The target is the serine/threonine-protein kinase RsbW.

Target sequence: MSGSAVSEHRLDFASPPDDVSAVHDFLAGVWGTEPTVGPEDRMAFELALIELASNVVEHAGGGARVACSLDLAVTGDGLEARLTDDGRPTSVDPSAAALPDASAESGRGLALVGMVVDELRYERDGDRNRWTVRRGRAADGAAH

Starting minibinder: MRKPILMVLPEEKFPEFIEKMREGDGIKDARVLYQSEYYTMVEFKYGDNSYIAVLYRDYVLIFILEQ

Predicted starting complex, target first:
């Protein structure tokens, strides 16, 4: 049963009053809808999104409200998400955040994201930040 | 670069996992590398290798770091 159906999910939230737990609750709903996504892939992707959302809330808001949207697609080949916010731009280049020796790197949050996803991209588009992550999975995980 | 997850444990199983790894020289030099409101990242050593444990909600993800 390869080529599973594409599903798309969207969360809009703002901090304040929302916090990163809105992302966790959203993902729990997604996993309920997509039972074929295994626990390892769920946890890994969730950690990446929680870290990105936490980074946005902590750094992009600067004490002001930041509005975010999270778009998530589940396909037979993997998981893909985009987090868009209207906060301040980041100065950290994710392509330069190499996978770290854990004892040496100070970019620990983005390093975690890099450890659990296949791609991490950042773009500044006008006055919005856009983070994109992708994690591939075995579409034919026939080992039941 | 994405790393394979060595294992994912329920949090209550983590002490048992640590005890099994202690069958040799035991766990050494555990330290918190990063802690946020949502998860904790701990480095520890066992044998000749370093490991990362990421503690999130009811689960722990374990990675092995290559030397």

Every structure and binding effect described here is predicted by computation rather than measured.

Is binding better with histidine in place of the binder's Tyr38 and valine in place of its Arg57, or not?

Prediction: Not. It's worse. The smaller histidine still meets the target's Val20 and Ile50 but loses Ser54, and valine cannot make arginine's hydrogen bond to the target's His24. Either replacement could be responsible. The starting design remains the incumbent, the best so far and the basis for the next candidate.

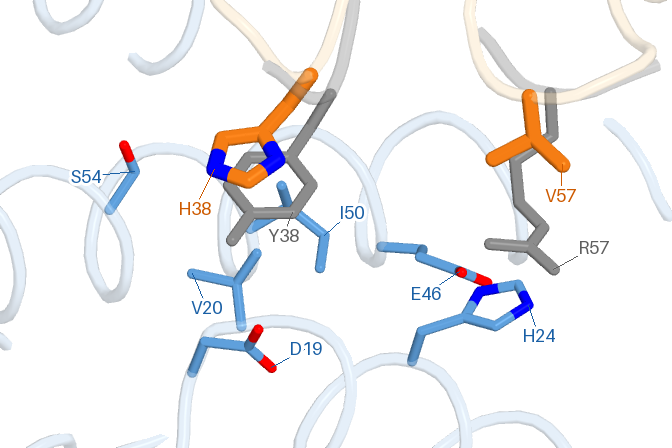
Histidine replaces Tyr38 and valine replaces Arg57 near the target's Val20, His24, Ile50 and Ser54, with old side chains gray, new ones orange and target residues blue. Dashes in these pictures mark polar contacts in a single prediction; the text goes by what most predictions agree on, which may be fewer bonds.

Is the candidate with leucine in place of Met1, glutamine in place of Arg57 and lysine in place of Tyr59 a stronger binder?

Prediction: No, it's weaker. Little changes locally: glutamine keeps the hydrogen bond to the target's His24, lysine still rests against its Met43, and position 1 stays peripheral. The binder shifts, however, and its Arg2 loses contact with the target's Gly114, Met115 and Val117.

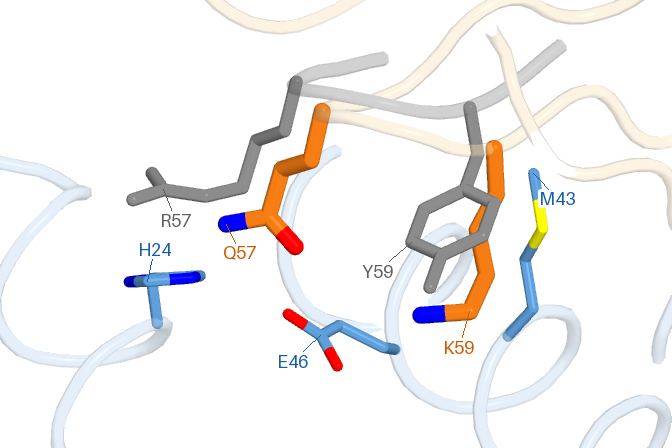
Glutamine replaces Arg57 and lysine replaces Tyr59, beside the target's His24, Met43 and Glu46.

Would you keep or drop a candidate with glutamine in place of Lys3, aspartate in place of Ile5 and phenylalanine in place of Tyr39?

Prediction: Drop it; binding suffers. Phenylalanine lacks the hydroxyl that bonds to the target's Glu51, and in the shifted complex it also leaves Leu47 and Leu112. Position 3 gives up the target's Met115. Aspartate loses isoleucine's contact with the target's Glu40, perhaps because like charges repel.

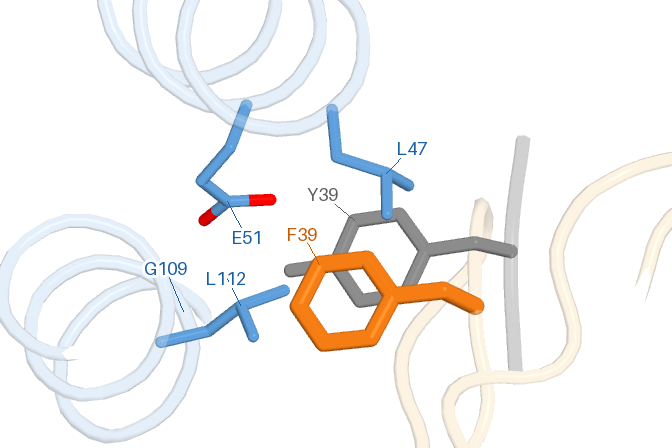
Phenylalanine replaces Tyr39 among the target's Leu47, Glu51 and Leu112.

Is binding better with alanine in place of Met7, leucine in place of Glu43 and glycine in place of Ala53?

Prediction: Not better; essentially unchanged. None of these binder positions makes lasting contact with the target before or after, which probably explains the tolerance. The incumbent stays.

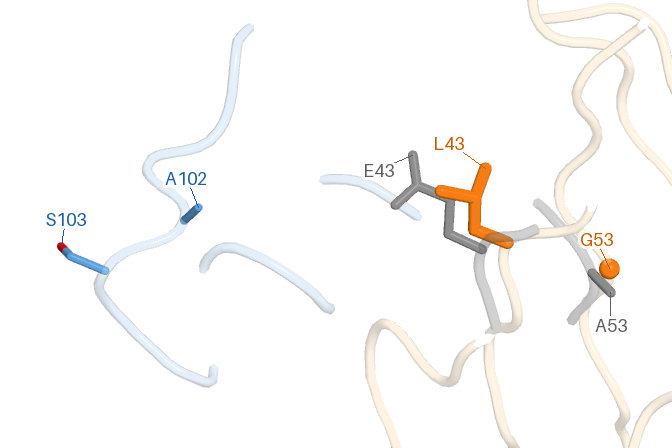
Leucine replaces Glu43 and glycine replaces Ala53, shown with the target's Ala102 and Ser103.

Does methionine in place of Leu33, with lysine in place of Arg57, make a stronger binder?

Prediction: No, it binds about as well. Methionine keeps the backbone hydrogen bond to the target's Arg108 and reaches its Leu99. Lysine trades a hydrogen bond with the target's His24 for a salt bridge with Glu46, possibly an even exchange.

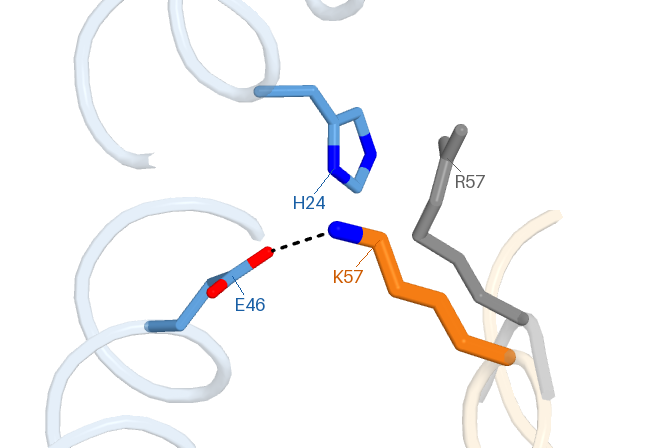
Lysine replaces Arg57 beside the target's His24 and Glu46.

Would you keep or drop tyrosine in place of Arg31, together with lysine in place of Arg57?

Prediction: Either way; binding hardly shifts. Neither residue at position 31 engages the target. Lysine again swaps the bond to the target's His24 for a bridge to Glu46, suggesting that a new salt bridge need not be a net gain.

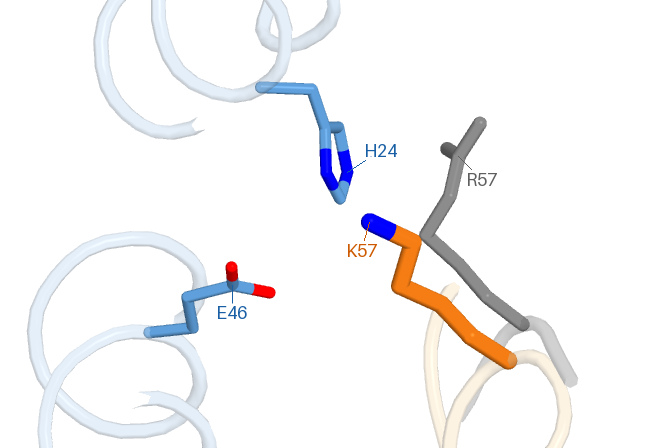
The target's His24 and Glu46 are shown with lysine in place of Arg57.

Is binding better with lysine in place of Arg2 and glutamine in place of Arg57, or not?

Prediction: Not better; about the same. Lysine preserves the positive charge, the salt bridge to the target's Asp118 and the backbone bond to its Gly114. Glutamine maintains the hydrogen bond to the target's His24. Both seem to cover much of arginine's job.

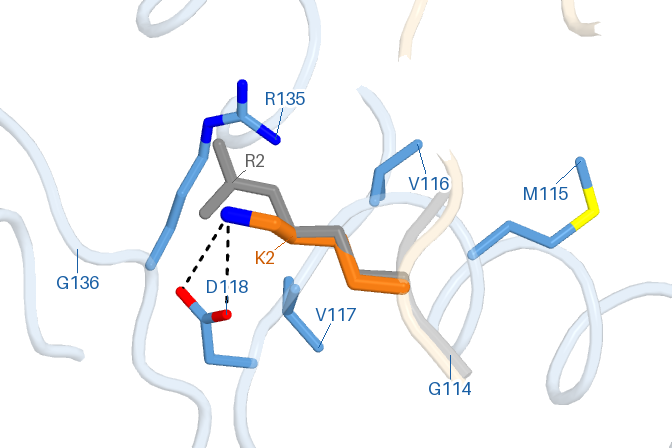
Lysine replaces Arg2 near the target's Gly114, Met115, Asp118 and Arg135.

Is the candidate with methionine in place of Arg31, alanine in place of Glu43 and valine in place of Tyr59 a stronger binder?

Prediction: No, it binds about equally well. Binder positions 31 and 43 stay off the interface. Valine only grazes the target's Met43, where tyrosine lies snugly, so a ring at position 59 appears dispensable. The starting design is still the incumbent.

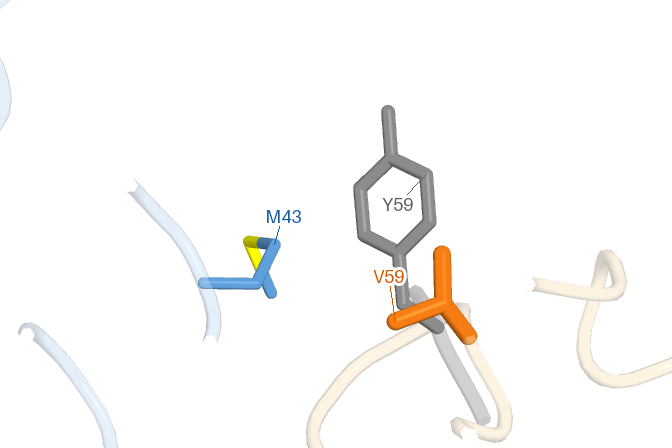
Valine replaces Tyr59 next to the target's Met43.

Would you keep or drop tryptophan in place of Tyr38, arginine in place of Glu43 and methionine in place of Arg57?

Prediction: Keep them; binding improves. Tryptophan's broader ring retains the target's Val20 and Ile50 and adds Ser21 and His24, while leaving Ser54. Methionine lies against that same histidine without a hydrogen bond, and arginine just brushes the target's Pro100. Better coverage of the surface around the target's His24 may explain the gain, though no replacement is tested alone. This candidate becomes the incumbent.

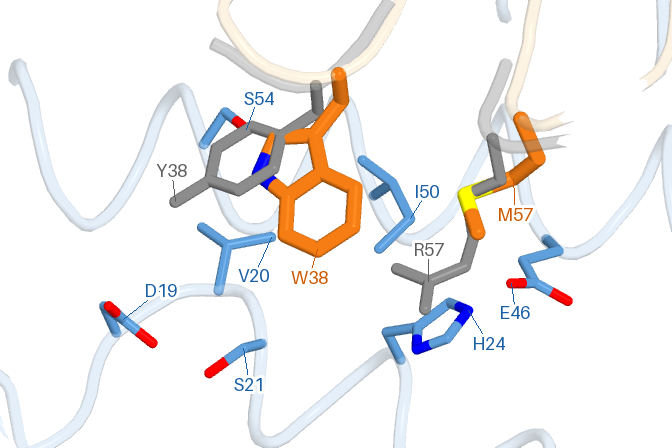
Tryptophan replaces Tyr38 and methionine replaces Arg57, near the target's Val20, Ser21, His24 and Ile50.

Is binding better with lysine in place of Tyr59 and methionine in place of Phe63?

Prediction: Better, yes. Methionine keeps phenylalanine's contacts with the target's Met115 and Val116 and adds Leu112, so a flexible chain may suit this hydrophobic patch better than a rigid ring. Lysine stays against the target's Met43. The binder also shifts: its Leu6 and Val8 meet the target's Glu40 and its Tyr56 bonds to the target's His24, while its Arg2 loses contacts. The credit cannot be divided, and both replacements enter the new incumbent.

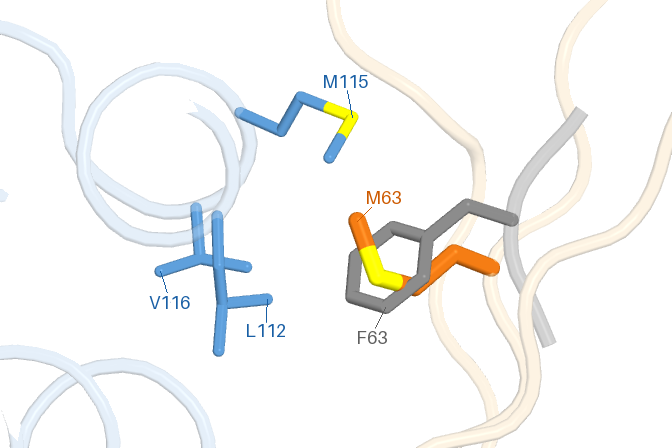
Methionine replaces Phe63 beside the target's Leu112, Met115 and Val116.

Does asparagine in place of Trp38, with valine in place of Ile52, make a stronger binder?

Prediction: No, it binds about as well. Asparagine holds the target's Ile50 but lets go of Val20 and Ser21, and valine falls short of the target's Pro100 and Met115. These losses don't explain a neutral result, and they caution against treating tryptophan as essential. The incumbent stays.

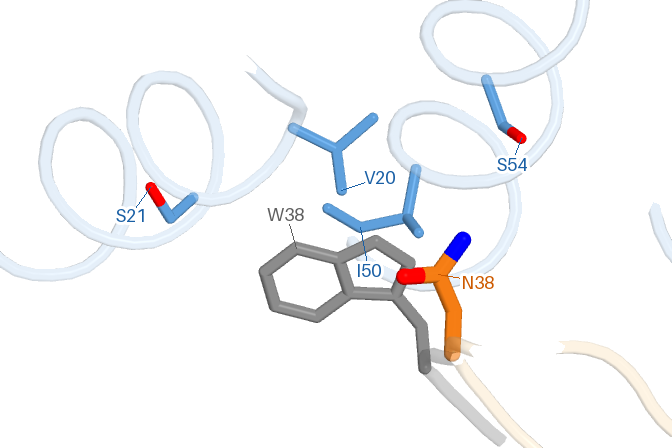
Asparagine replaces Trp38 near the target's Val20, Ser21 and Ile50.

Would you keep or drop alanine in place of Lys3, valine in place of Leu33 and histidine in place of Trp38?

Prediction: Drop them; binding suffers. Alanine exchanges lysine's hydrogen bonds to the target backbone at Gly114 and Val117 for a backbone bond to Met115. Valine loses the bond to the target's Arg108, and histidine misses its Ser21. Since a small residue at position 38 is tolerated in the previous candidate, the lost hydrogen bonds are plausible suspects.

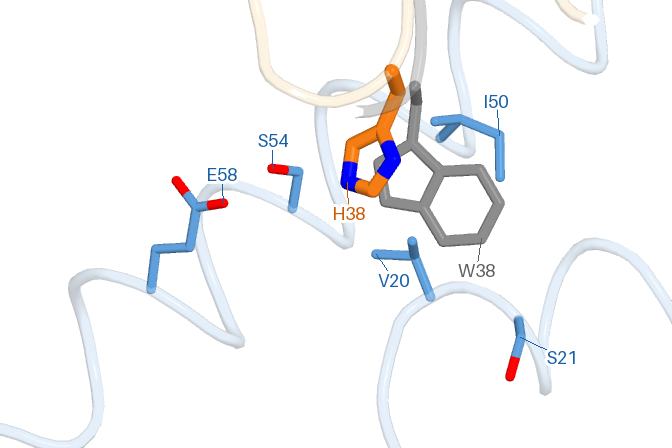
Histidine replaces Trp38 near the target's Val20, Ser21 and Ile50.

Is binding better with asparagine in place of Val8, isoleucine in place of Tyr39 and phenylalanine in place of Leu61, or not?

Prediction: Not. It's worse. Polar asparagine loses valine's hold on the target's Glu40 and Met43. Isoleucine still meets the target's Leu47 and Leu112 but cannot hydrogen-bond to Glu51. Phenylalanine gains the target's Glu40 and Ala44 at the expense of Leu47. Any of the three could contribute.

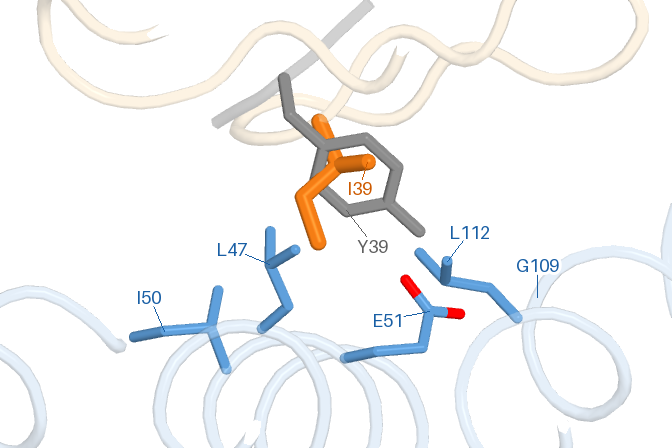
Isoleucine replaces Tyr39 among the target's Leu47, Glu51 and Leu112.

Is the candidate with tyrosine in place of Val54 and isoleucine in place of Leu65 a stronger binder?

Prediction: No, it's far weaker. Tyrosine keeps the target's Leu47 and reaches Leu112, but the binder's Met41 loses that same Leu112, and its Tyr56 parts from the target's Met43. Position 65 only skims the target's Met115 either way. A reasonable inference is that the bulky ring crowds its neighbors in a space that valine already fills.

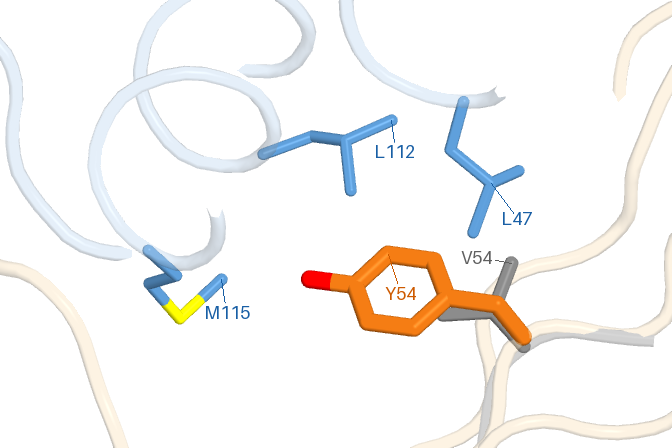
Tyrosine replaces Val54 beside the target's Leu47, Leu112 and Met115.

Would you keep or drop valine in place of Leu33, together with glutamine in place of Met63?

Prediction: Drop them; binding weakens. This time valine retains the backbone bond to the target's Arg108, though it loses Pro100. Glutamine bonds to the backbone of the target's Met115 but surrenders methionine's close fit against Leu112, Met115 and Val116. A polar amide is probably a poor match for that greasy patch.

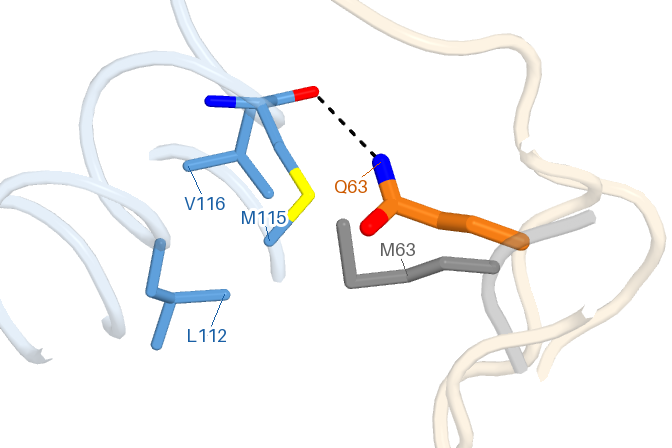
Glutamine replaces Met63 beside the target's Leu112, Met115 and Val116.

Is binding better with phenylalanine in place of Ile52 and alanine in place of Val60?

Prediction: No, it's much worse. Phenylalanine keeps the target's Met115 and loses Pro100, while position 60 remains at the fringe of the target's Met43. Contacts alone don't explain so large a drop, since valine at position 52 loses more without a clear penalty. The ring may fit poorly, or alanine may loosen the binder's own fold.

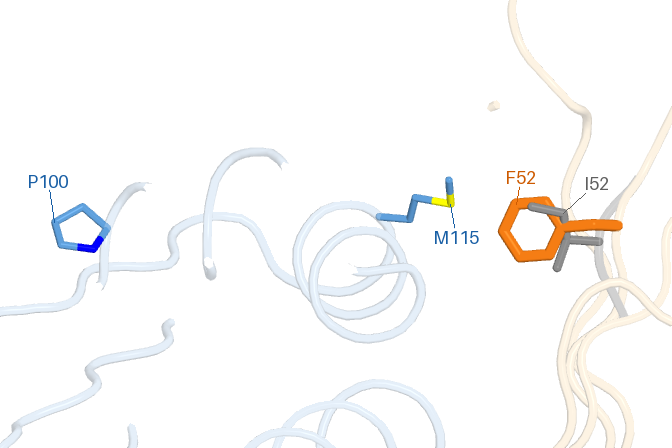
Phenylalanine replaces Ile52 near the target's Pro100 and Met115.

Does phenylalanine in place of Tyr39, with arginine in place of Lys59, make a stronger binder?

Prediction: No, a weaker one. Phenylalanine stays against the target's Leu47 and Leu112 but forfeits the hydrogen bond to Glu51. The binder's Tyr34 bonds to that glutamate instead, and arginine gains a salt bridge to the target's Glu46, while the binder's Tyr56 loses the target's Ile50. The new polar contacts apparently fail to cover the losses.

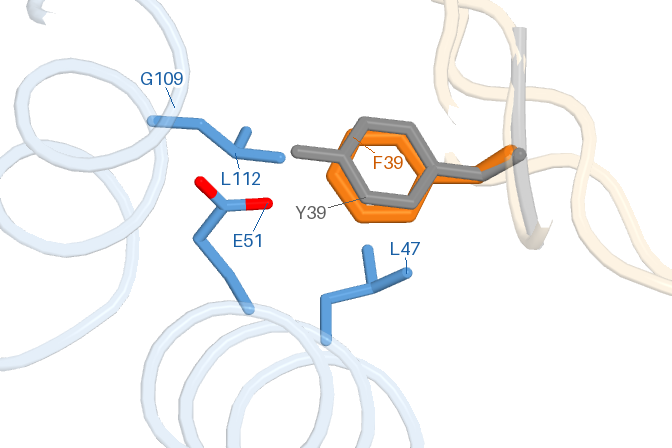
The target's Leu47, Glu51 and Leu112 are shown with phenylalanine in place of Tyr39.

Would you keep or drop arginine in place of Met7, together with aspartate in place of Arg43?

Prediction: Drop them; binding suffers. Position 7 only brushes the target's Glu40 before and after, and binder position 43 has no lasting partner on the target. The contacts leave this result unexplained.

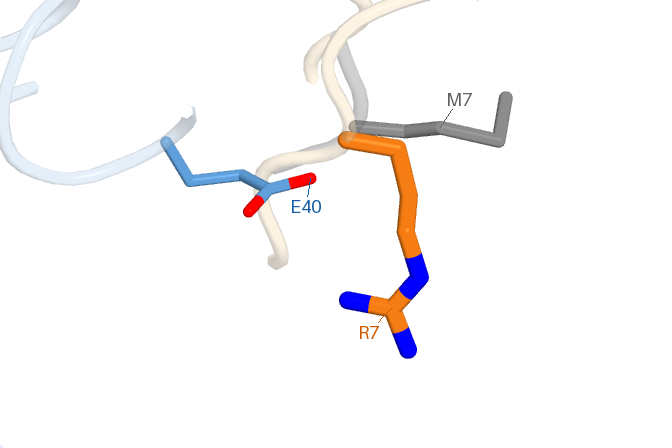
Arginine replaces Met7 near the target's Glu40.

The incumbent is therefore the best design overall, and it is predicted to bind far better than the start. It carries tryptophan in place of Tyr38, arginine in place of Glu43, methionine in place of Arg57, lysine in place of Tyr59 and methionine in place of Phe63.

Final sequence: MRKPILMVLPEEKFPEFIEKMREGDGIKDARVLYQSEWYTMVRFKYGDNSYIAVLYMDKVLIMILEQ

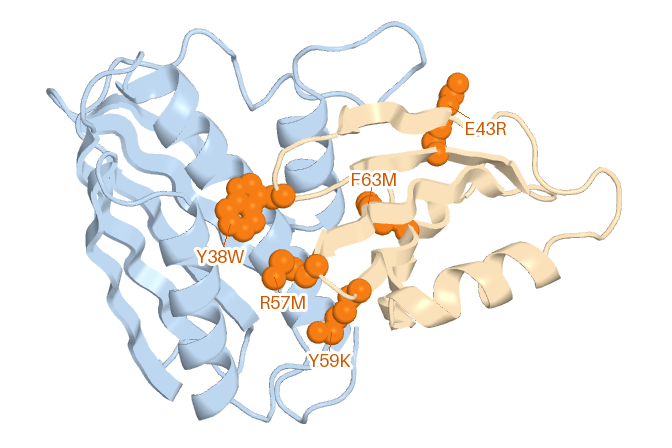
The whole final complex shows the target in pale blue, the binder in pale orange and side chains that differ from the start as orange spheres.

The predictions favor a closely fitted hydrophobic center. In the confidently modelled final interface, the binder's Val8, Val54, Tyr56 and Leu61 together cover the target's Met43, Leu47 and Ile50. The binder's Met41, Ile52 and Met63 cover the target's Leu112, Met115 and Val116. Compact aliphatic side chains seem to suit positions 52 and 54, and a flexible nonpolar one suits position 63.

They also favor tyrosines that combine burial with hydrogen bonding: the binder's Tyr39 bonds to the target's Glu51, and its Tyr56 to the target's His24 and Glu46. Every candidate that replaces Tyr39 is predicted to bind worse, though each carries other changes too. The best design has Trp38, Met57 and Lys59, but these binder positions appear more forgiving.

The computed results argue most strongly against aromatic bulk at binder positions 52 and 54, and also against polar amides at 8 and 63, with the caveat that none is tested alone. They give no reason to sacrifice a good hydrophobic fit for an extra salt bridge.